Designing an antibody Fv against the addiction module toxin RelE

The starting design was an Fv that sat with CDR-H3 against the helices of RelE from Alphaproteobacteria, while its light chain reached the N-terminal strand.

Target: MRVIWAPAALRDIDLIYTYVMAFNPDAAVHLAERLLVTGESLGELPERGRPISGDRRELLIVWPYIIRYRIDGDEVRIMRVRHGRRMPLP

Starting design: VH: EVQLVQSGAEVKKPGSSVKVSCKASGYTFTSYHMHWVRQAPGQGLEWIGEIYPGNGKTNYNQKFKDRATLTVDKSTSTAYMELSSLRSEDTAVYYCARPLGEFDLFLGIGIWGQGTLVTVSS VL: DIQMTQSPSSVSASVGDRVTITCKASQGVSLYFAWYQQKPGKSPKLLIYASHNRASGVPSRFSDSGSGTDFTLTISSLQPEDFATYFCQQHKNGKFTFGGGTKVEIK

Predicted structure:
Amino acid sequence: MRVIWAPAALRDIDLIYTYVMAFNPDAAVHLAERLLVTGESLGELPERGRPISGDRRELLIVWPYIIRYRIDGDEVRIMRVRHGRRMPLP
Amino acid sequence: EVQLVQSGAEVKKPGSSVKVSCKASGYTFTSYHMHWVRQAPGQGLEWIGEIYPGNGKTNYNQKFKDRATLTVDKSTSTAYMELSSLRSEDTAVYYCARPLGEFDLFLGIGIWGQGTLVTVSS
Amino acid sequence: DIQMTQSPSSVSASVGDRVTITCKASQGVSLYFAWYQQKPGKSPKLLIYASHNRASGVPSRFSDSGSGTDFTLTISSLQPEDFATYFCQQHKNGKFTFGGGTKVEIK
Repeated sequence: MRVIWAPAALRDIDLIYTYVMAFNPDAAVHLAERLLVTGESLGELPERGRPISGDRRELLIVWPYIIRYRIDGDEVRIMRVRHGRRMPLP
Repeated sequence: EVQLVQSGAEVKKPGSSVKVSCKASGYTFTSYHMHWVRQAPGQGLEWIGEIYPGNGKTNYNQKFKDRATLTVDKSTSTAYMELSSLRSEDTAVYYCARPLGEFDLFLGIGIWGQGTLVTVSS
Repeated sequence: DIQMTQSPSSVSASVGDRVTITCKASQGVSLYFAWYQQKPGKSPKLLIYASHNRASGVPSRFSDSGSGTDFTLTISSLQPEDFATYFCQQHKNGKFTFGGGTKVEIK
């Protein structure tokens, strides 16, 4: 499946990257790369994440961050990347 | 309206220097990276470097590191690119350009100046 | 340095044609990638960044595909205003490089 990153998800990663960069530049780069690789893996394994509501799913492999996405036809649409401890659950 | 307005065309002799200006308006100058890109006649695009006006931090293409100097004047919202030891192959249109947003890790370069032709006559 | 190899160098096409331009990076660039259009005498214009994110005002006939090292720009139905030179660009590791360009010309 084709993986599409919504602008909001890309901005979420940038904010995480910018925050971590202030403390540990190498960790910031590594974390951004892990989030990208993990999100791209959903093209091959679209059902890795747990269902949450409707057609939406969440993937928690990059602790403490959650990748929220949808499966839409032949596409995986990554909608948000959030810190798991701060996100209200449905 | 976001605008980047560059200084006029210049004709230079080999071995001299040129300093191109880029005046920004319509946005918070100190919050966005400023890029410099050149294009020789009939050629592709070549990145020179970038500067973050908020702290003056620069990042150069290795090819230009010894000859290019990027600076800003925050009081006038103006970026500068100086290229020294000019050669005929430095003849190009020089662009200043800004990313689409402040958080530009994945963003393209969305706002471009009109370009400044620098001609180095040998 | 990450090299961007763009092909073809030029393409002759008619209005209504589907045009495909490819770009290959010498190593994986992930989402640190963009496409630009440039008309003669004009500044470059950003088309698409970070996979399928069209810049404001870019028509939906422009799309991209690919990941890692291999990227494709597609114009689904070529319009008269689309005759231009197109560039790919990567900025992985904070260093920007552009492809050599593809000139799309009227047949």

Every structure and binding effect described here was computed, not measured. Binder residues carry H: (heavy) or L: (light), target residues have no prefix, and numbering is sequential along each chain.

H:F106 lay against L10, I13 and L36, while H:F103, H:D104 and H:L105 gathered around D14. L:L31 and L:Y32 shared L36, L:H52 touched R2 and I4, and L:N53 hydrogen-bonded to the W5 backbone.

1. H:E102Q/H:F106L/H:L107F/L:L31I changed the residue facing L10, I13 and L36 (H:F106), one on W5 and L36 (L:L31), and two without steady contacts. The variant was expected to be a much stronger binder and became the parent, the base for further edits. In a shifted pose, H:Q102 hydrogen-bonded to D14 and T18, H:F107 covered L10 and D14, and H:Y52 reached M21. H:L106 kept the hydrophobic patch, and L:I31 only W5. Recruiting two idle positions probably helped, though no edit was isolated.

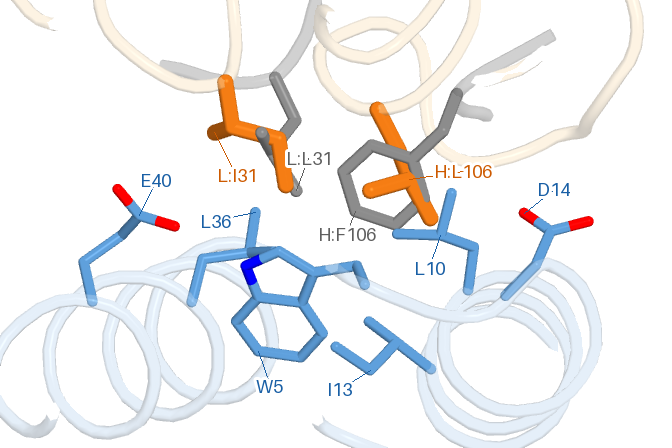
H:F106L/L:L31I near W5, L10, I13 and L36, with old side chains gray, new ones orange and target residues blue. These views use one predicted model apiece and draw its polar contacts as dashes; the description keeps to bonds found in a majority of the models.

2. H:L106I/L:S30Y/L:I31W altered the hydrophobic patch contact, a hydrogen bond to E40 and the W5 contact, respectively. The set was predicted to be very harmful. Isoleucine held the patch, but the E40 bond vanished and tryptophan lay on L36 and E40 instead of W5. Its bulk may explain why L:Y32 lost L36.

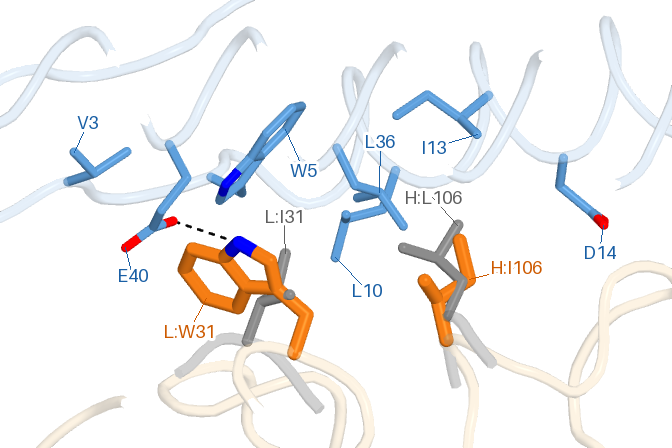
H:L106I/L:I31W near W5, L10, L36 and E40.

3. H:Y52F/L:S30K/L:I31W replaced residues touching M21, E40 and W5. A weaker binder was expected. Phenylalanine only grazed M21, lysine formed no steady salt bridge with E40, and tryptophan again missed W5, suggesting that a smaller side chain fitted there better.

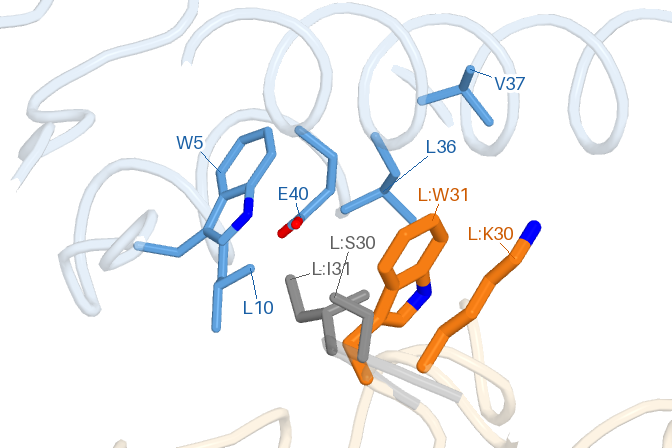
L:I31W/L:S30K near W5, L36, V37 and E40.

4. H:G101N/H:L106E/L:N53W changed a glycine skimming D14, the patch leucine and the asparagine bonded to W5. These edits were predicted to be very harmful. No reliable pose emerged, though burying a carboxylate among L10, I13 and L36 would plausibly be costly.

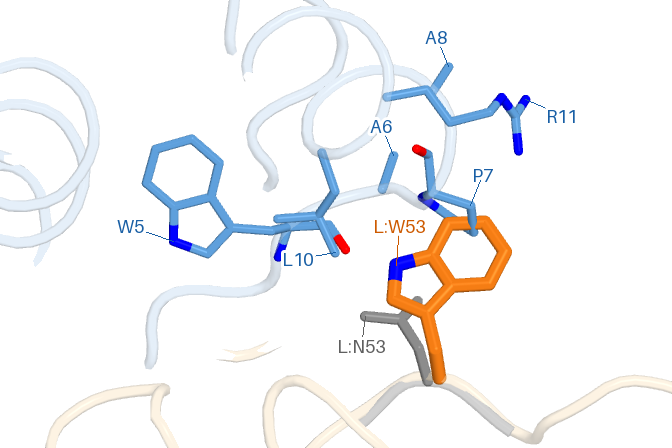
L:N53W near W5, P7 and L10, overlaid on the parent's pose.

5. H:F103V/L:Y49T/L:H52W/L:N53F replaced the ring on Y17 and A32, plus light-chain contacts with L10, I4 and W5. The variant was expected to be a much weaker binder. Its placement was uncertain, but shrinking two aromatics may have left hydrophobic surface uncovered.

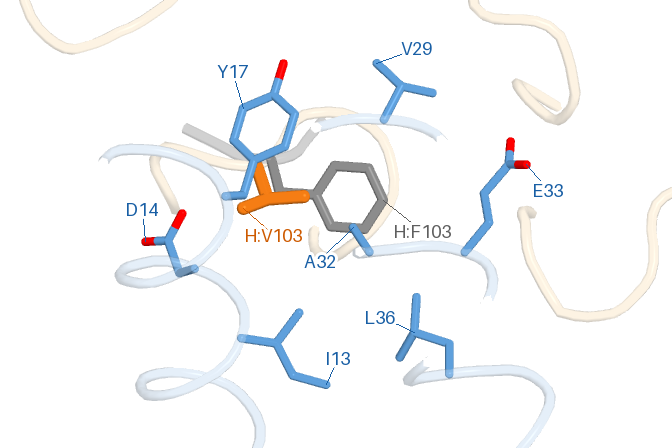
H:F103V near D14, Y17 and A32.

6. H:F103V/H:L106D/L:I31L/L:Y49I edited the same ring, the patch leucine and the residues on W5 and L10. The combination was predicted to be very harmful. With no dependable pose to inspect, a charge in the hydrophobic patch was only a suspected cause.

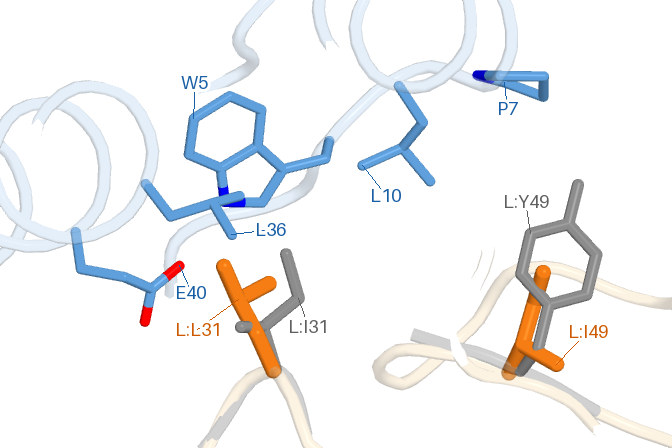
L:I31L/L:Y49I near W5, L10 and L36, overlaid on the parent's pose.

7. H:F103Y/H:F107I/L:Y32H/L:Y49R swapped four aromatics, which touched Y17 and A32, L10 and D14, L36, and L10, respectively. The result was expected to be a weaker binder. H:Y103 added a hydrogen bond to E33, but H:I107 lost L10, and L:H32 and L:R49 only brushed the target. Thinner packing on L10 and L36 probably outweighed the new bond.

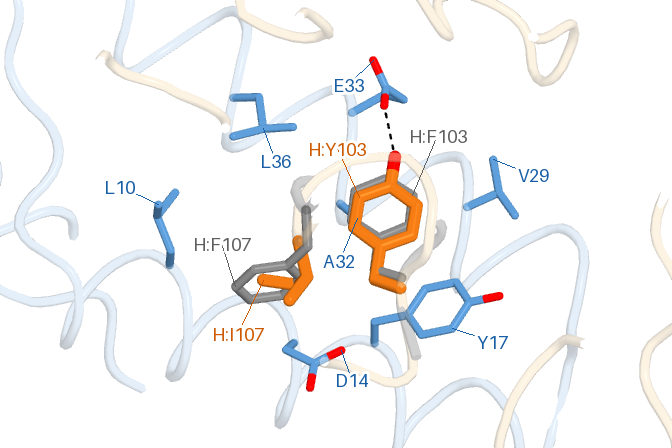
H:F103Y/H:F107I near L10, D14, Y17 and E33.

8. H:F103R/H:L106T/H:F107L/L:S30T changed the CDR-H3 side chains covering Y17, the patch and D14, along with the serine bonded to E40. A much weaker binder was expected. The complex could not be modelled with confidence, perhaps because arginine and threonine suited the nonpolar surface poorly.

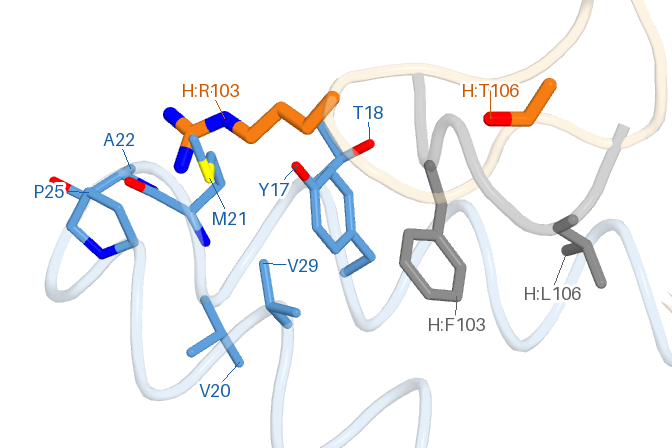
H:F103R/H:L106T with Y17, M21 and V29, overlaid on the parent's pose.

9. H:Y52W/H:G101E/H:F107D/L:H52F replaced the M21 contact, the glycine beside D14, the ring on L10 and D14, and the I4 contact. Together they were predicted to be very harmful. No trustworthy pose resulted, but two new carboxylates near D14 could have repelled it.

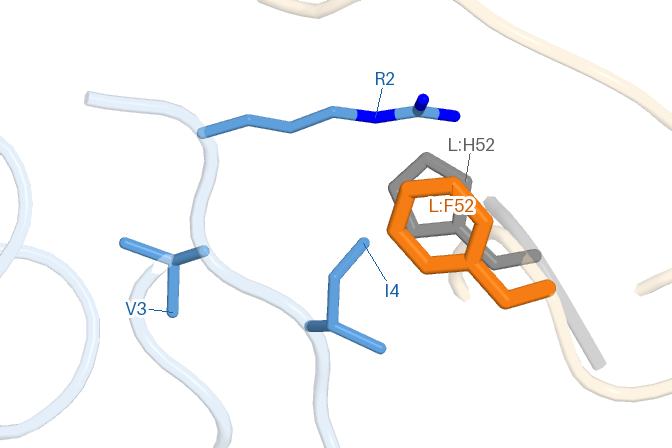
L:H52F near R2, V3 and I4, overlaid on the parent's pose.

10. H:G101S/H:L106Y/L:Y32F/L:Y49R altered that glycine, the patch leucine and the tyrosines on L36 and L10. The variant was expected to be a much weaker binder. The pose moved, H:Y106 traded I13 for W5, and L:R49 had no steady contact. Although L:F32 gained E33 and V37, H:Q102 and H:F103 lost their backbone bonds to D14. Tyrosine in the patch may have pushed the loop out of register.

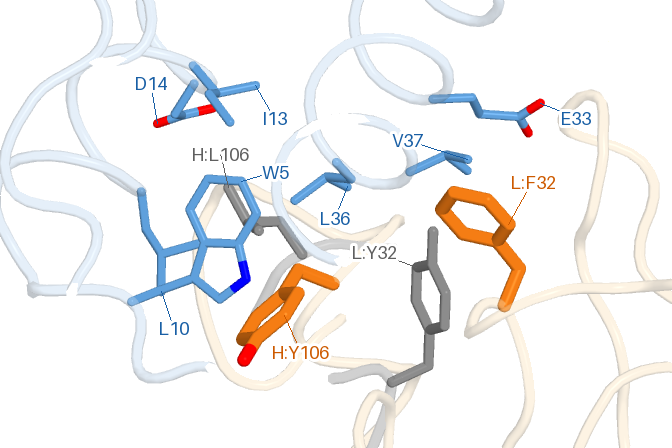
H:L106Y/L:Y32F near W5, L10, I13 and L36.

11. H:L105Y/H:I109F/L:S51A changed a leucine resting on E33 and two residues without steady contacts. The edits were predicted to be helpful, and this variant became the parent. H:Y105 only skimmed V29 and E33, and the other two still made no steady contact. L:A50 gained L10, while L:S30 lost its E40 bond. These contacts did not readily explain the gain.

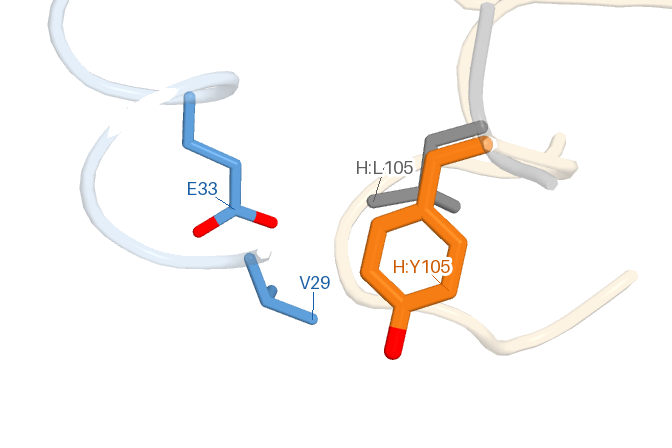
H:L105Y near V29 and E33.

12. H:Q102T/H:F103I/L:I31Y/L:Y49I replaced both residues whose backbone bonds engaged D14, the isoleucine on W5 and L36, and the tyrosine on L10. Against the new parent, this was predicted to be very harmful. The pose was unresolved, though adjacent beta-branched residues might have distorted the loop at D14.

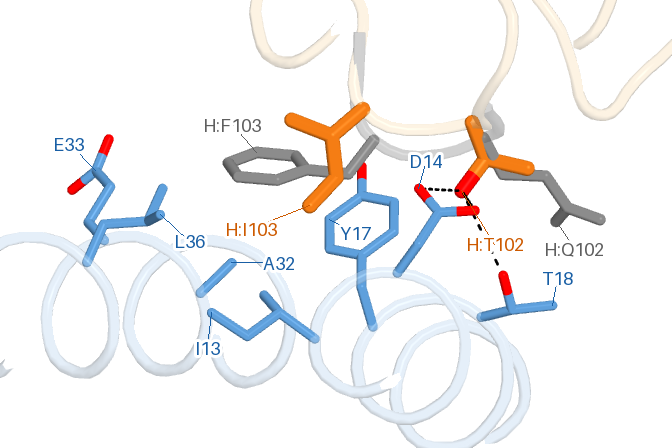
H:Q102T/H:F103I near D14, Y17, T18 and A32.

13. H:D104N/H:L106I/L:K95Q edited the patch leucine and two charged residues lacking steady contacts. The set was predicted to be harmless, and the parent was kept. Isoleucine retained L10, I13 and L36, H:F103 reached L36, and L:S30 regained its E40 bond. The patch apparently accepted either aliphatic isomer, which pointed to the light-chain edits as the trouble in variant 2.

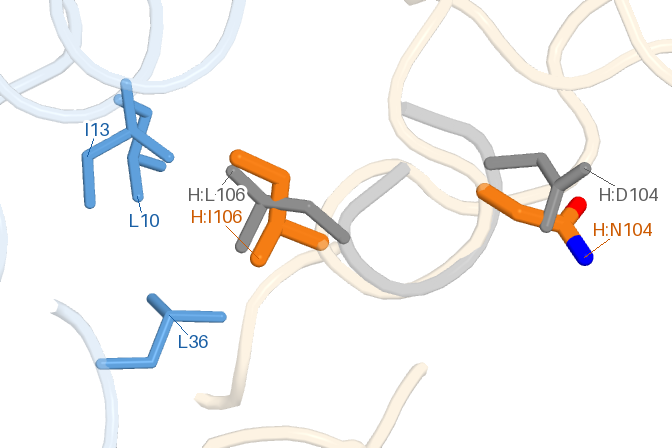
H:D104N/H:L106I with L10, I13 and L36.

14. L:I31L/L:Y32Q/L:A50V/L:H52Y changed light-chain contacts with W5, L36, L10 and I4. A weaker binder was expected. L:Y52 gained hydrogen bonds to the V3 and W5 backbone, but L:L31 and L:Q32 missed L36, and both H:L106 and L:Y49 lost L10, which L:V50 still touched. Again, polar gains seemed not to repay lost hydrophobic packing.

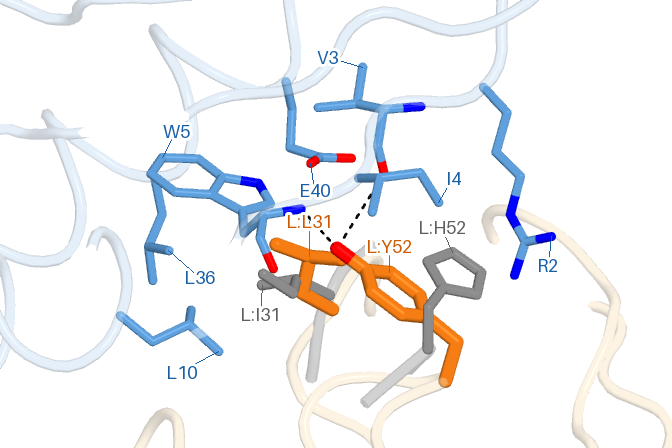
L:I31L/L:H52Y near V3, I4, W5 and E40.

15. L:S30R/L:I31Y/L:Y49M/L:N53L replaced the isoleucine on W5 and L36, the tyrosine on L10, and two residues with only glancing contacts. This was predicted to be very harmful. L:Y31 turned to V3 and E40, L:L53 met P7, and L:M49 made no steady contact. L:A50 lost L10, L:H52 lost I4, and the salt bridge from L:D64 to R2 broke, suggesting a poorly seated light chain.

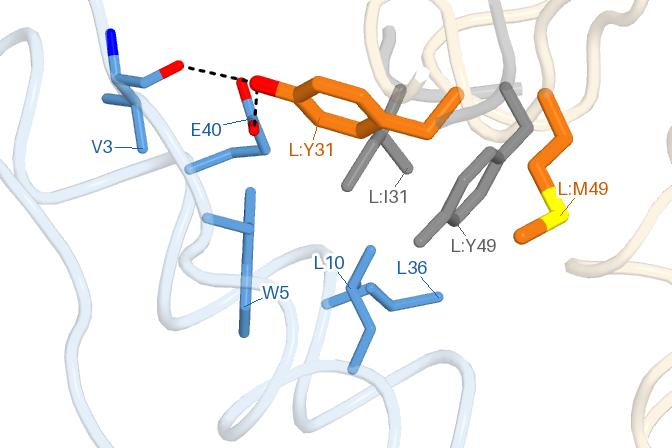
L:I31Y/L:Y49M near V3, W5, L10 and E40.

16. H:K57G/H:F103Y/H:F107W changed a lysine grazing D26, the ring on Y17 and A32, and the ring on L10 and D14. The edits were predicted to be harmless but were not carried forward. H:Y103 added L36, and H:W107 added R11 and a hydrogen bond to D14, while H:Q102 lost Y17. Both larger rings kept the old contacts, which probably explained the tolerance.

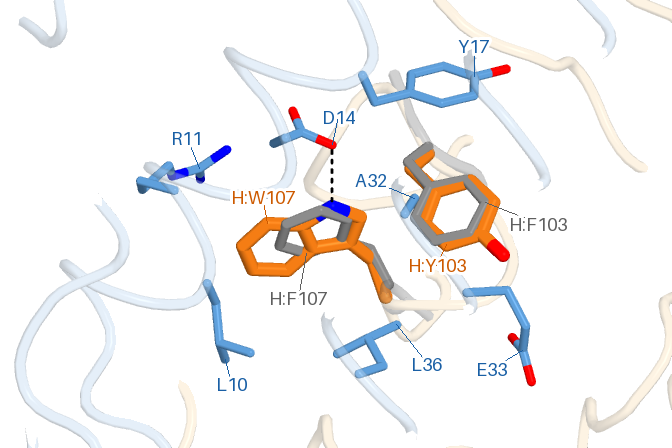
H:F103Y/H:F107W near L10, R11, D14 and Y17.

17. H:F103R/H:Y105K/H:F107R/L:S30V replaced those same two rings, the tyrosine skimming V29 and E33, and the serine near E40. The variant was expected to be a much weaker binder. No credible pose was found. Positive charges presumably could not substitute for aromatic packing, even near D14 and E33.

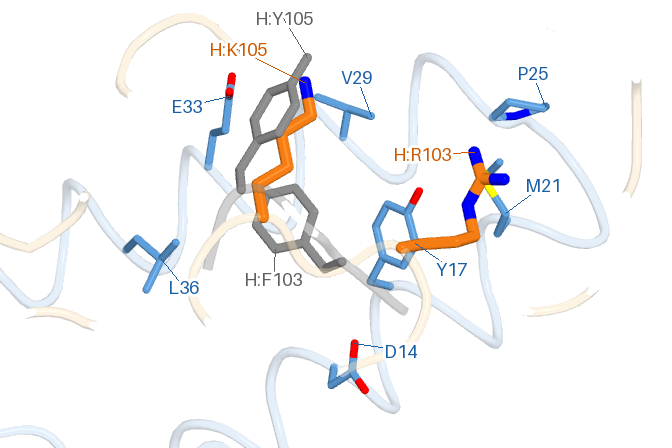
H:F103R/H:Y105K near D14, Y17 and E33, overlaid on the parent's pose.

The best design was variant 11, expected to be a much stronger binder than the start and modelled with a confident interface. It combined H:E102Q/H:F106L/H:L107F/L:L31I with H:L105Y/H:I109F/L:S51A.

Final design: VH: EVQLVQSGAEVKKPGSSVKVSCKASGYTFTSYHMHWVRQAPGQGLEWIGEIYPGNGKTNYNQKFKDRATLTVDKSTSTAYMELSSLRSEDTAVYYCARPLGQFDYLFGFGIWGQGTLVTVSS VL: DIQMTQSPSSVSASVGDRVTITCKASQGVSIYFAWYQQKPGKSPKLLIYAAHNRASGVPSRFSDSGSGTDFTLTISSLQPEDFATYFCQQHKNGKFTFGGGTKVEIK

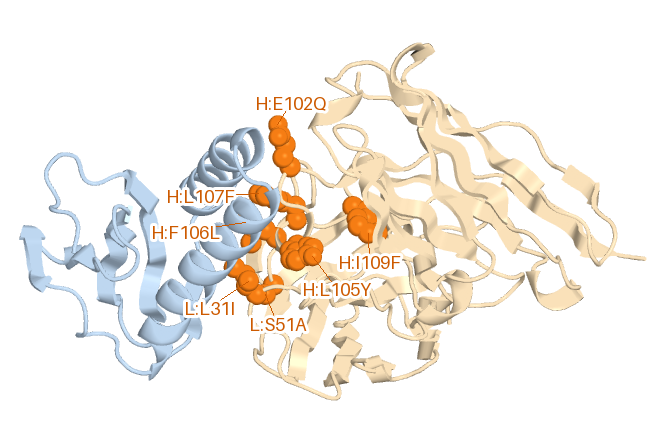
The final complex, with the target pale blue, the binder pale orange and side chains that differ from the start as orange spheres.

Because edits always came in groups, what this target wants at each position is an inference. The predictions favored leucine or isoleucine at H:106 against L10, I13 and L36, flanked by aromatics at H:103 (on Y17 and A32) and H:107 (on L10 and D14). They also favored glutamine at H:102 bonding to T18, in a loop that preserved the backbone bonds to D14. On the light chain, the favored pattern was isoleucine at L:31 on W5 and L36, tyrosines at L:32 and L:49 on L36 and L10, and L:H52 and L:D64 along the strand. The predictions argued against charges at H:103, H:106 or H:107, bulky aromatics at L:31, and trading the packing on L10 and L36 for extra hydrogen bonds.